Editing a minibinder against an archaeal receiver domain

The surface this binder covers runs from an N-terminal loop bearing a tryptophan, across small hydrophobic side chains on two strands, to a helix presenting lysine and tyrosine and the acidic loop beyond it. It belongs to a putative signal transduction response regulator, a receiver domain protein from Candidatus Nitrososphaera gargensis.

Target sequence: MDWKPLVLLGESDKKMDAALTGMLKRQGVAVVAANTPKELLNLLDKYKEAIDLVCINGRLASERGGLLISRARTIGRNVRVIVVADRDDDRVNILRYGADEFIQKPLSPDVVAAKIMALIAK

Starting minibinder, 80 residues: SDEDREQDRRIANTYIDWGRDKIAKGELSSDDLRMLIRILTFFYRRFERSGDEEMMRRVRRMLDLTRRALRRAEARDRRQ

All structures and binding changes here are computed, not measured. The binder meets the target with helices 1 and 2. Each mutant is built on and compared with the template, the best design so far.

1. Are K22->H, I39->F and F42->D together likely to hurt the interaction? Prediction: Yes, badly. In the template, binder I39 rests against target W3 and A50, binder F42 covers target K46, Y47 and E49, and binder K22 grazes target D2. The mutant cannot be placed reliably. Trading a ring for a carboxylate near target E49 could cost packing and add repulsion, though no edit is isolated.

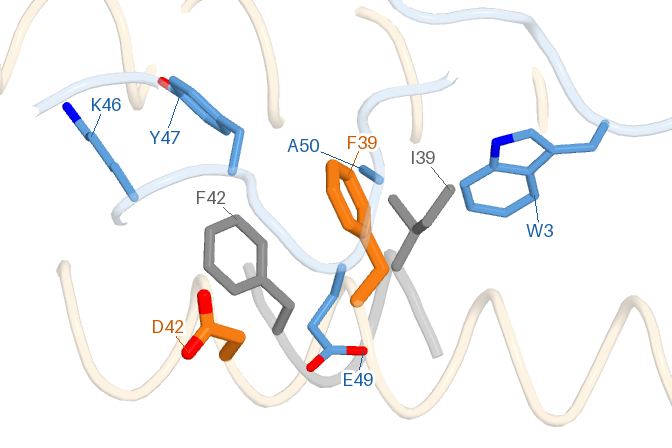
Binder edits I39->F and F42->D, with old side chains gray, new ones orange, and target W3, K46, Y47, E49 and A50 blue. The close-ups each come from a single predicted structure, whose polar contacts are dashed; the description keeps to bonds found in a majority of the models.

2. Is the W18->M mutant an improvement over the template? Prediction: No, it is a large step backward. Binder W18, on helix 1, lies against target W3 and K4, and with methionine there is no dependable bound arrangement. A thin, flexible chain probably cannot replace the broad indole surface.

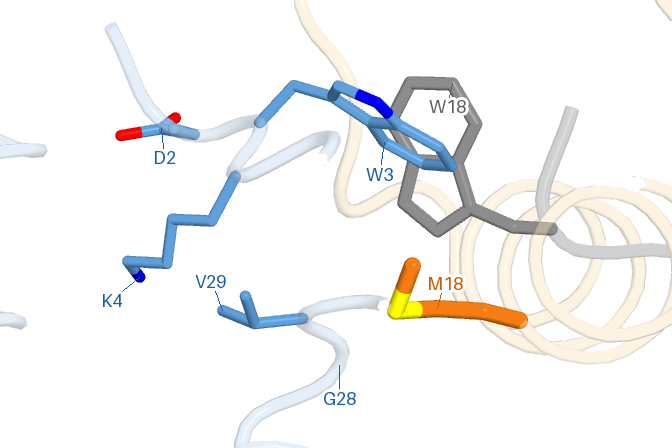
Binder edit W18->M beside target D2, W3 and K4.

3. What is the binding verdict on Q7->F with E27->K? Prediction: Unfavorable, with much weaker binding. Binder Q7, on helix 1, touches target V32 and Y47 and hydrogen-bonds to K46 and Y47, while binder loop residue E27 only brushes target D2. The mutant's placement is uncertain. Phenylalanine cannot make glutamine's side-chain hydrogen bonds, which may matter, but so may the charge reversal.

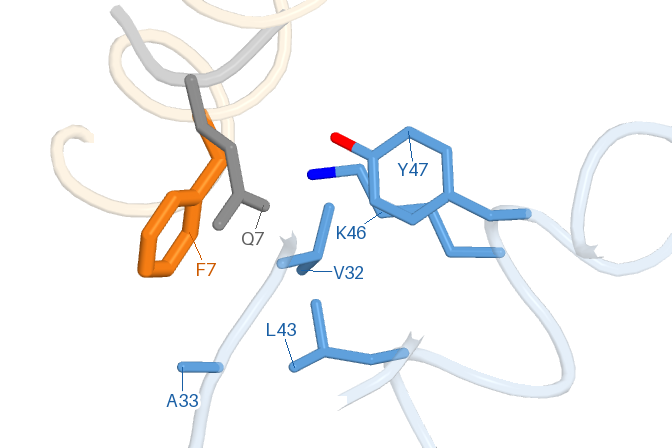
Binder edit Q7->F beside target V32, K46 and Y47.

4. Is the mutant with Q7->W and F43->I a stronger binder? Prediction: No, it is weaker. Binder W7 spreads over target V32, A33, L43 and Y47, with a backbone hydrogen bond to Y47 but none to K46. On helix 2, binder I43 loses the contact phenylalanine makes with target Y47. The wider packing apparently fails to repay one or both losses.

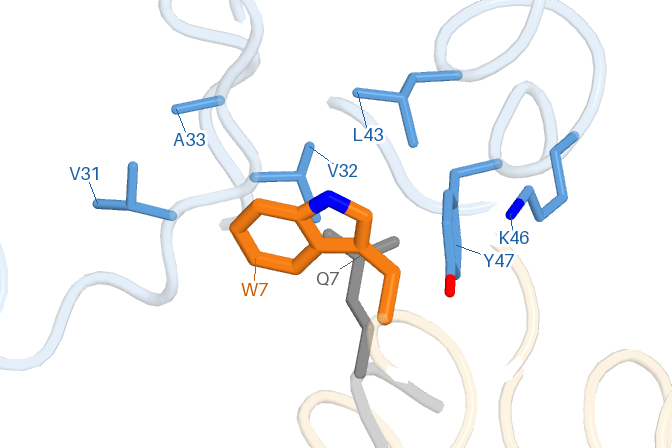
Binder edit Q7->W among target V32, A33, L43, K46 and Y47.

5. Is the combination W18->V, L36->Q and R38->Q favorable or unfavorable for binding? Prediction: Strongly unfavorable. In the template, binder W18 and L36 both touch target W3, and binder R38 forms a salt bridge with target E49. No trustworthy complex emerges for the mutant. Less hydrophobic cover for the target's tryptophan and the missing charge pair are both plausible causes.

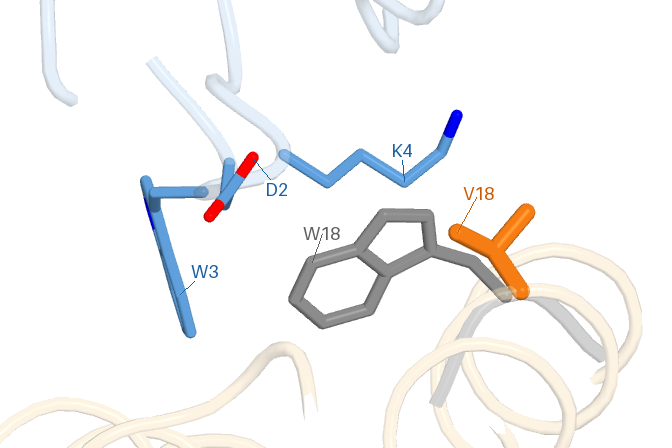
Binder edit W18->V, laid onto the template's pose, near target D2, W3 and K4.

6. Could you tell me whether M35->K is likely to hurt the interaction? Prediction: No, it should help greatly. On helix 2, binder K35 keeps methionine's contact with target W3 and adds a salt bridge to target D52. Lysine seems to suit this boundary because its hydrocarbon stem can lie on the ring while its tip reaches the acid, outweighing the nearby positive charge of target R77. This mutant becomes the template.

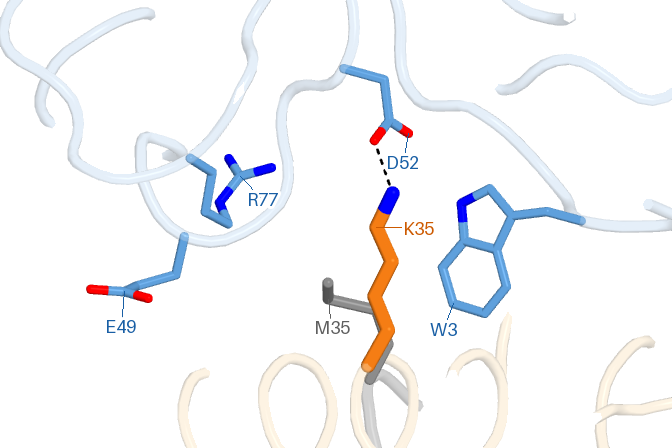
Binder edit M35->K with target W3, E49, D52 and R77.

7. Do E27->D and F43->Y improve on the template? Prediction: No, they set it far back. Binder E27 sits near the like-charged target D2, and binder F43 leans on target Y47. Both edits are conservative, yet the mutant has no reliable placement. The added hydroxyl may be hard to accommodate, but the contacts do not settle the cause.

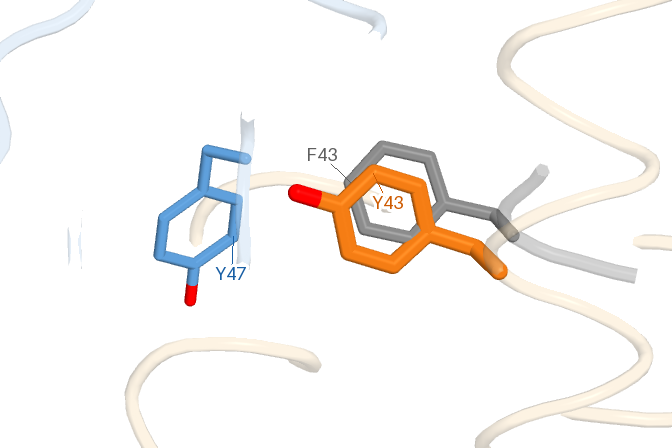
Binder edit F43->Y next to target Y47.

8. What is the verdict on R38->V? Prediction: Unfavorable, with weaker binding. Binder R38, on helix 2, holds target E49 through a salt bridge and a hydrogen bond to its backbone, whereas valine hardly reaches it. Those polar links appear to be worth more than relief from the like charge of target R77.

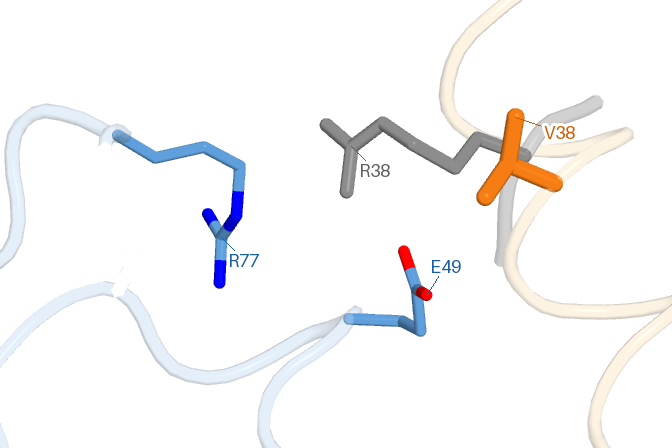
Binder edit R38->V with target E49 and R77.

9. Do L36->W, I39->V and R46->K make a stronger binder? Prediction: No, a far weaker one. All three sit on helix 2, where binder L36 and I39 touch target W3 and binder R46 lies against target K46. The mutant finds no convincing fit. Enlarging one neighbor of the target's tryptophan while shrinking another may spoil its seat, although the third edit could contribute.

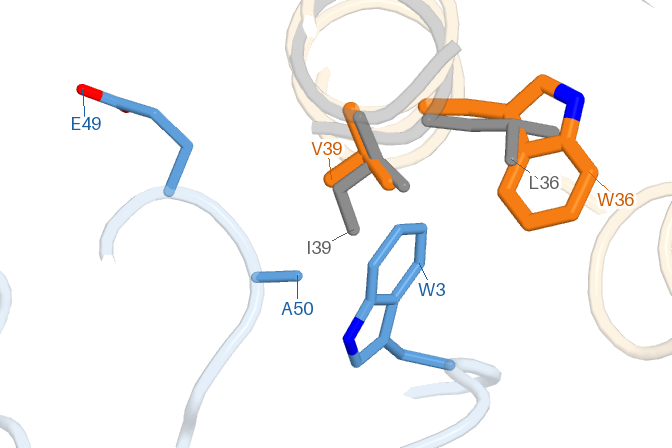
Binder edits I39->V and L36->W near target W3, E49 and A50.

10. Is D4->Y favorable or unfavorable for binding? Prediction: Unfavorable. Binder D4, early in helix 1, forms a salt bridge with target K46. Tyrosine makes only a backbone hydrogen bond there, and binder F42 also loses contact with that lysine. The cost may come from the ring's bulk as well as the lost charge.

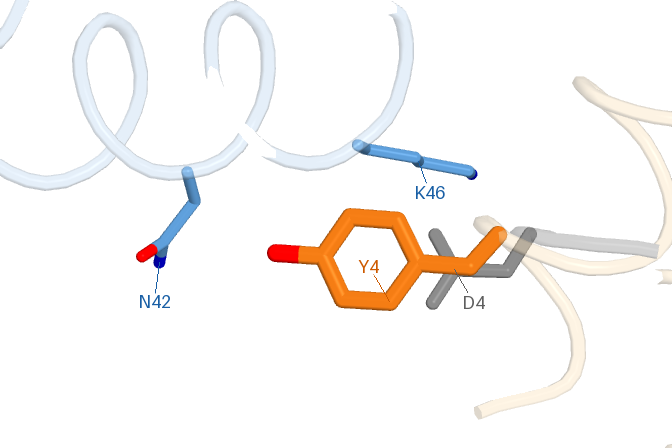
Binder edit D4->Y beside target N42 and K46.

11. Are D32->L, K35->W and F42->W likely to hurt the interaction? Prediction: Yes, severely. On helix 2, binder L32 touches target D2 and W3, binder W35 touches target W3 and K4, and binder W42 keeps phenylalanine's partners. However, the salt bridge to target D52 disappears, and binder L36 and I39 come away from target W3. The added bulk perhaps displaces better contacts than it creates.

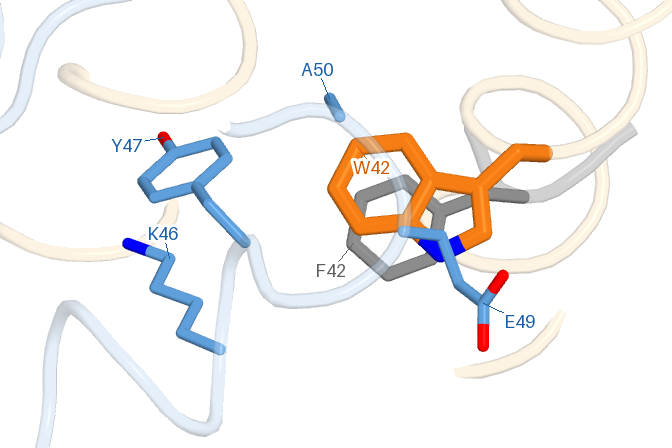
Binder edit F42->W with target K46, Y47, E49 and A50.

12. Is the mutant with D4->E, Q7->Y and F43->H an improvement? Prediction: No, it is a major step backward. The three original binder residues together engage target K46 and Y47 through a salt bridge, hydrogen bonds and packing. The new contacts are too uncertain to read, but disturbing this patch from both helices may be more than it tolerates.

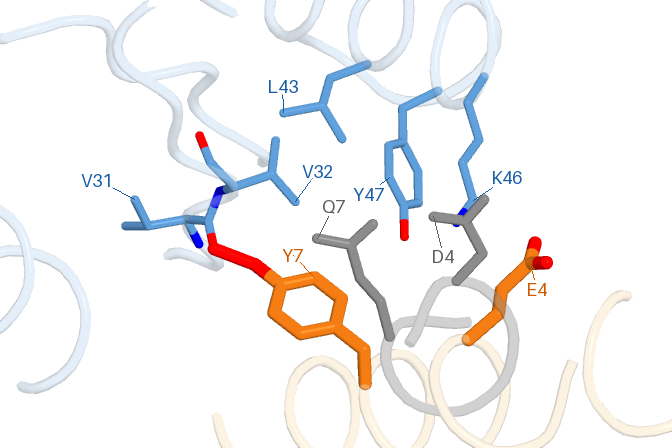
Binder edits Q7->Y and D4->E near target V32, L43, K46 and Y47.

13. What is the binding verdict on L36->V? Prediction: Unfavorable, as binding weakens. Binder V36 still touches target W3, as leucine does, and binder D4 gains a backbone hydrogen bond to target K46, so the contacts alone do not explain the loss. The shorter, beta-branched valine may fit less snugly or support helix 2 less well.

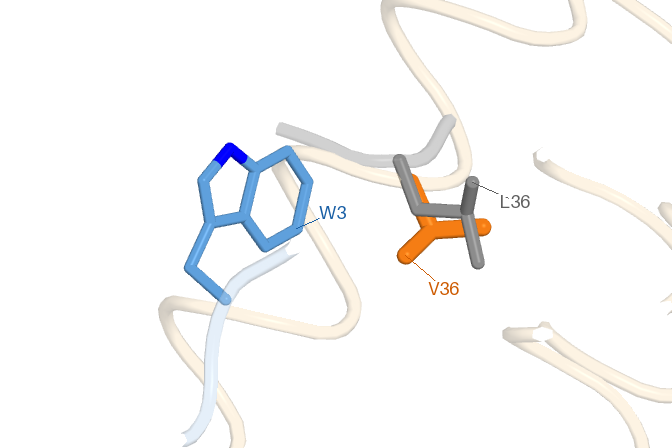
Binder edit L36->V beside target W3.

14. Is the mutant with W18->R and D32->Q a stronger binder? Prediction: No, it is much weaker. Binder W18 and D32 meet target W3 from different helices, and the mutant yields no credible bound structure. The edits cannot be separated here, but the result fits a need for tryptophan at binder position 18.

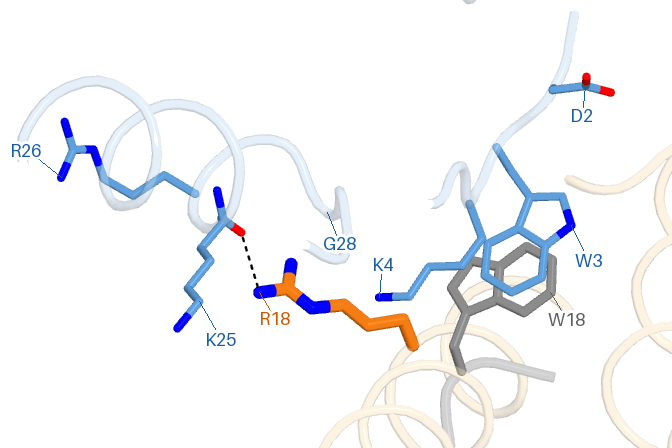
Binder edit W18->R with target D2, W3, K4, K25 and R26.

15. Are D4->N, D8->H and K22->N together favorable or unfavorable? Prediction: Very unfavorable. Each removes a charge used in a helix 1 salt bridge: binder D4 and D8 pair with target K46, and binder K22 pairs with target D2 in this template. How the mutant would sit is unresolved, possibly because both ends of the helix lose their electrostatic anchors.

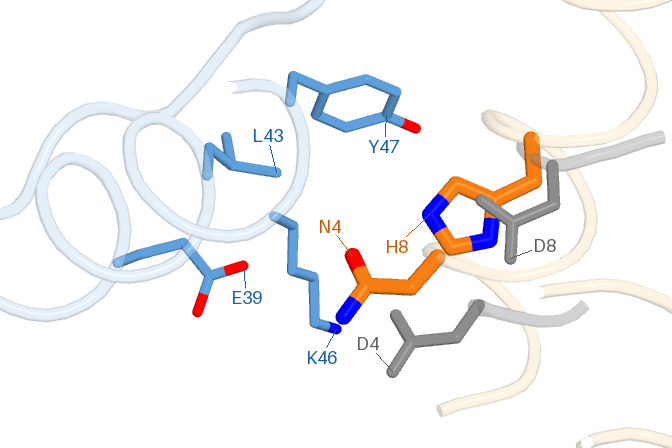
Binder edits D8->H and D4->N near target L43, K46 and Y47.

16. Would I37->V with I39->R be likely to hurt the interaction? Prediction: No, it should help. On helix 2, binder R39 keeps isoleucine's packing against target W3 and A50, hydrogen-bonds to the A50 backbone and takes over the target D52 salt bridge from binder K35. Binder Y15 gains contact with target W3 and A30, while binder R38 loses its bridge to target E49. Binder position 37 makes no lasting contact either way, so arginine is the likelier contributor, though it is not tested alone. Both edits enter the template.

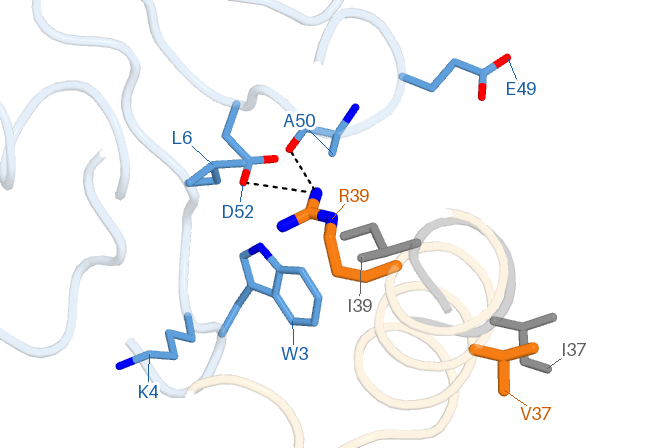
Binder edits I39->R and I37->V with target W3, E49, A50 and D52.

17. Is the mutant with D4->S, T14->E and R39->N an improvement over the template? Prediction: Yes, an improvement. Binder S4 hydrogen-bonds to target K46 in place of a salt bridge, and binder E14, on helix 1, turns simple packing against target K4 into a charge pair. Binder N39 keeps the packing on target W3 and A50 without arginine's polar links, but binder R38 now pairs with target D52 and bonds to the E49 backbone. Binder I11 gains target L6, while binder Q7 loses its hydrogen bond to target K46. The gains seem to outweigh the losses, with no single edit provably responsible. All three are carried forward.

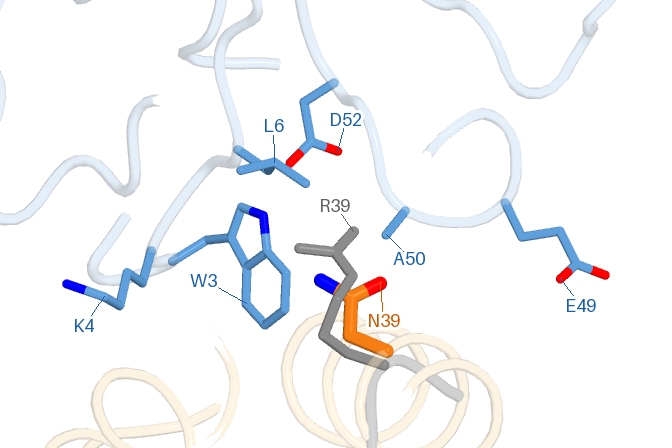
Binder edit R39->N with target W3, E49, A50 and D52.

18. What is the verdict on I11->L with L36->V? Prediction: Unfavorable, with weaker binding. On helix 1, binder L11 keeps target V32 and Y47 but loses L6, and binder V36 scarcely reaches target W3. Binder Y15 also loses its hold on target W3 and L6, and binder R38 its bond to the target E49 backbone. New contacts with target D2 and a restored hydrogen bond from binder Q7 to target K46 apparently do not compensate.

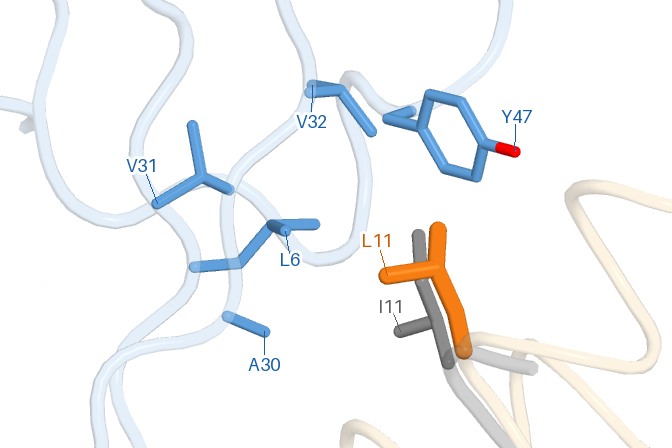
Binder edit I11->L among target L6, A30, V32 and Y47.

The best design by these predictions is mutant 17, which differs from the start by D4->S, T14->E, M35->K, I37->V and I39->N. It is predicted to bind far better than the start, through a confidently modelled interface.

Final sequence: SDESREQDRRIANEYIDWGRDKIAKGELSSDDLRKLVRNLTFFYRRFERSGDEEMMRRVRRMLDLTRRALRRAEARDRRQ

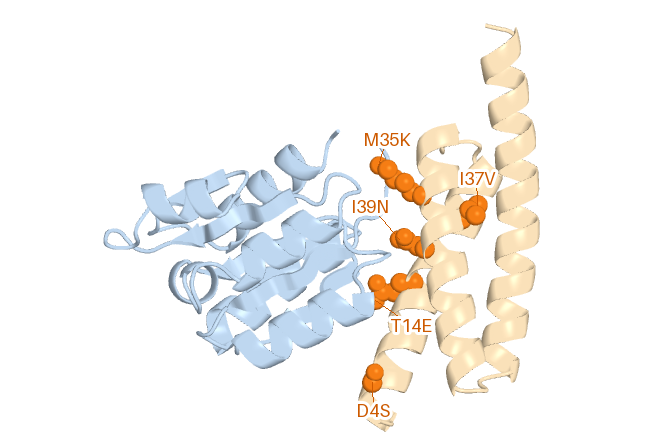
The whole final complex, with the target pale blue, the binder pale orange and side chains that differ from the start as orange spheres.

The predictions favor a binder that surrounds target W3, using tryptophan at binder position 18 and leucine at 36, supported by Y15, D32, K35 and N39. They also favor complementary charges beside that patch. Every improved design offers target D52 a positive side chain, from binder position 35, 39 or 38, and the best also pairs binder E14 with target K4. Around target K46 and Y47, the preferred designs keep compact polar binder residues at 4 and 8, glutamine at 7 and phenylalanines at 42 and 43, with I11 reaching the target's strands.

The predictions argue against shrinking binder W18, L36 or R38, or placing tyrosine at position 4. With less certainty, because those edits come in groups, they also discourage aromatic rings at binder position 7, replacing either phenylalanine, stripping helix 1 of its salt bridges, and crowding target W3 with more large rings.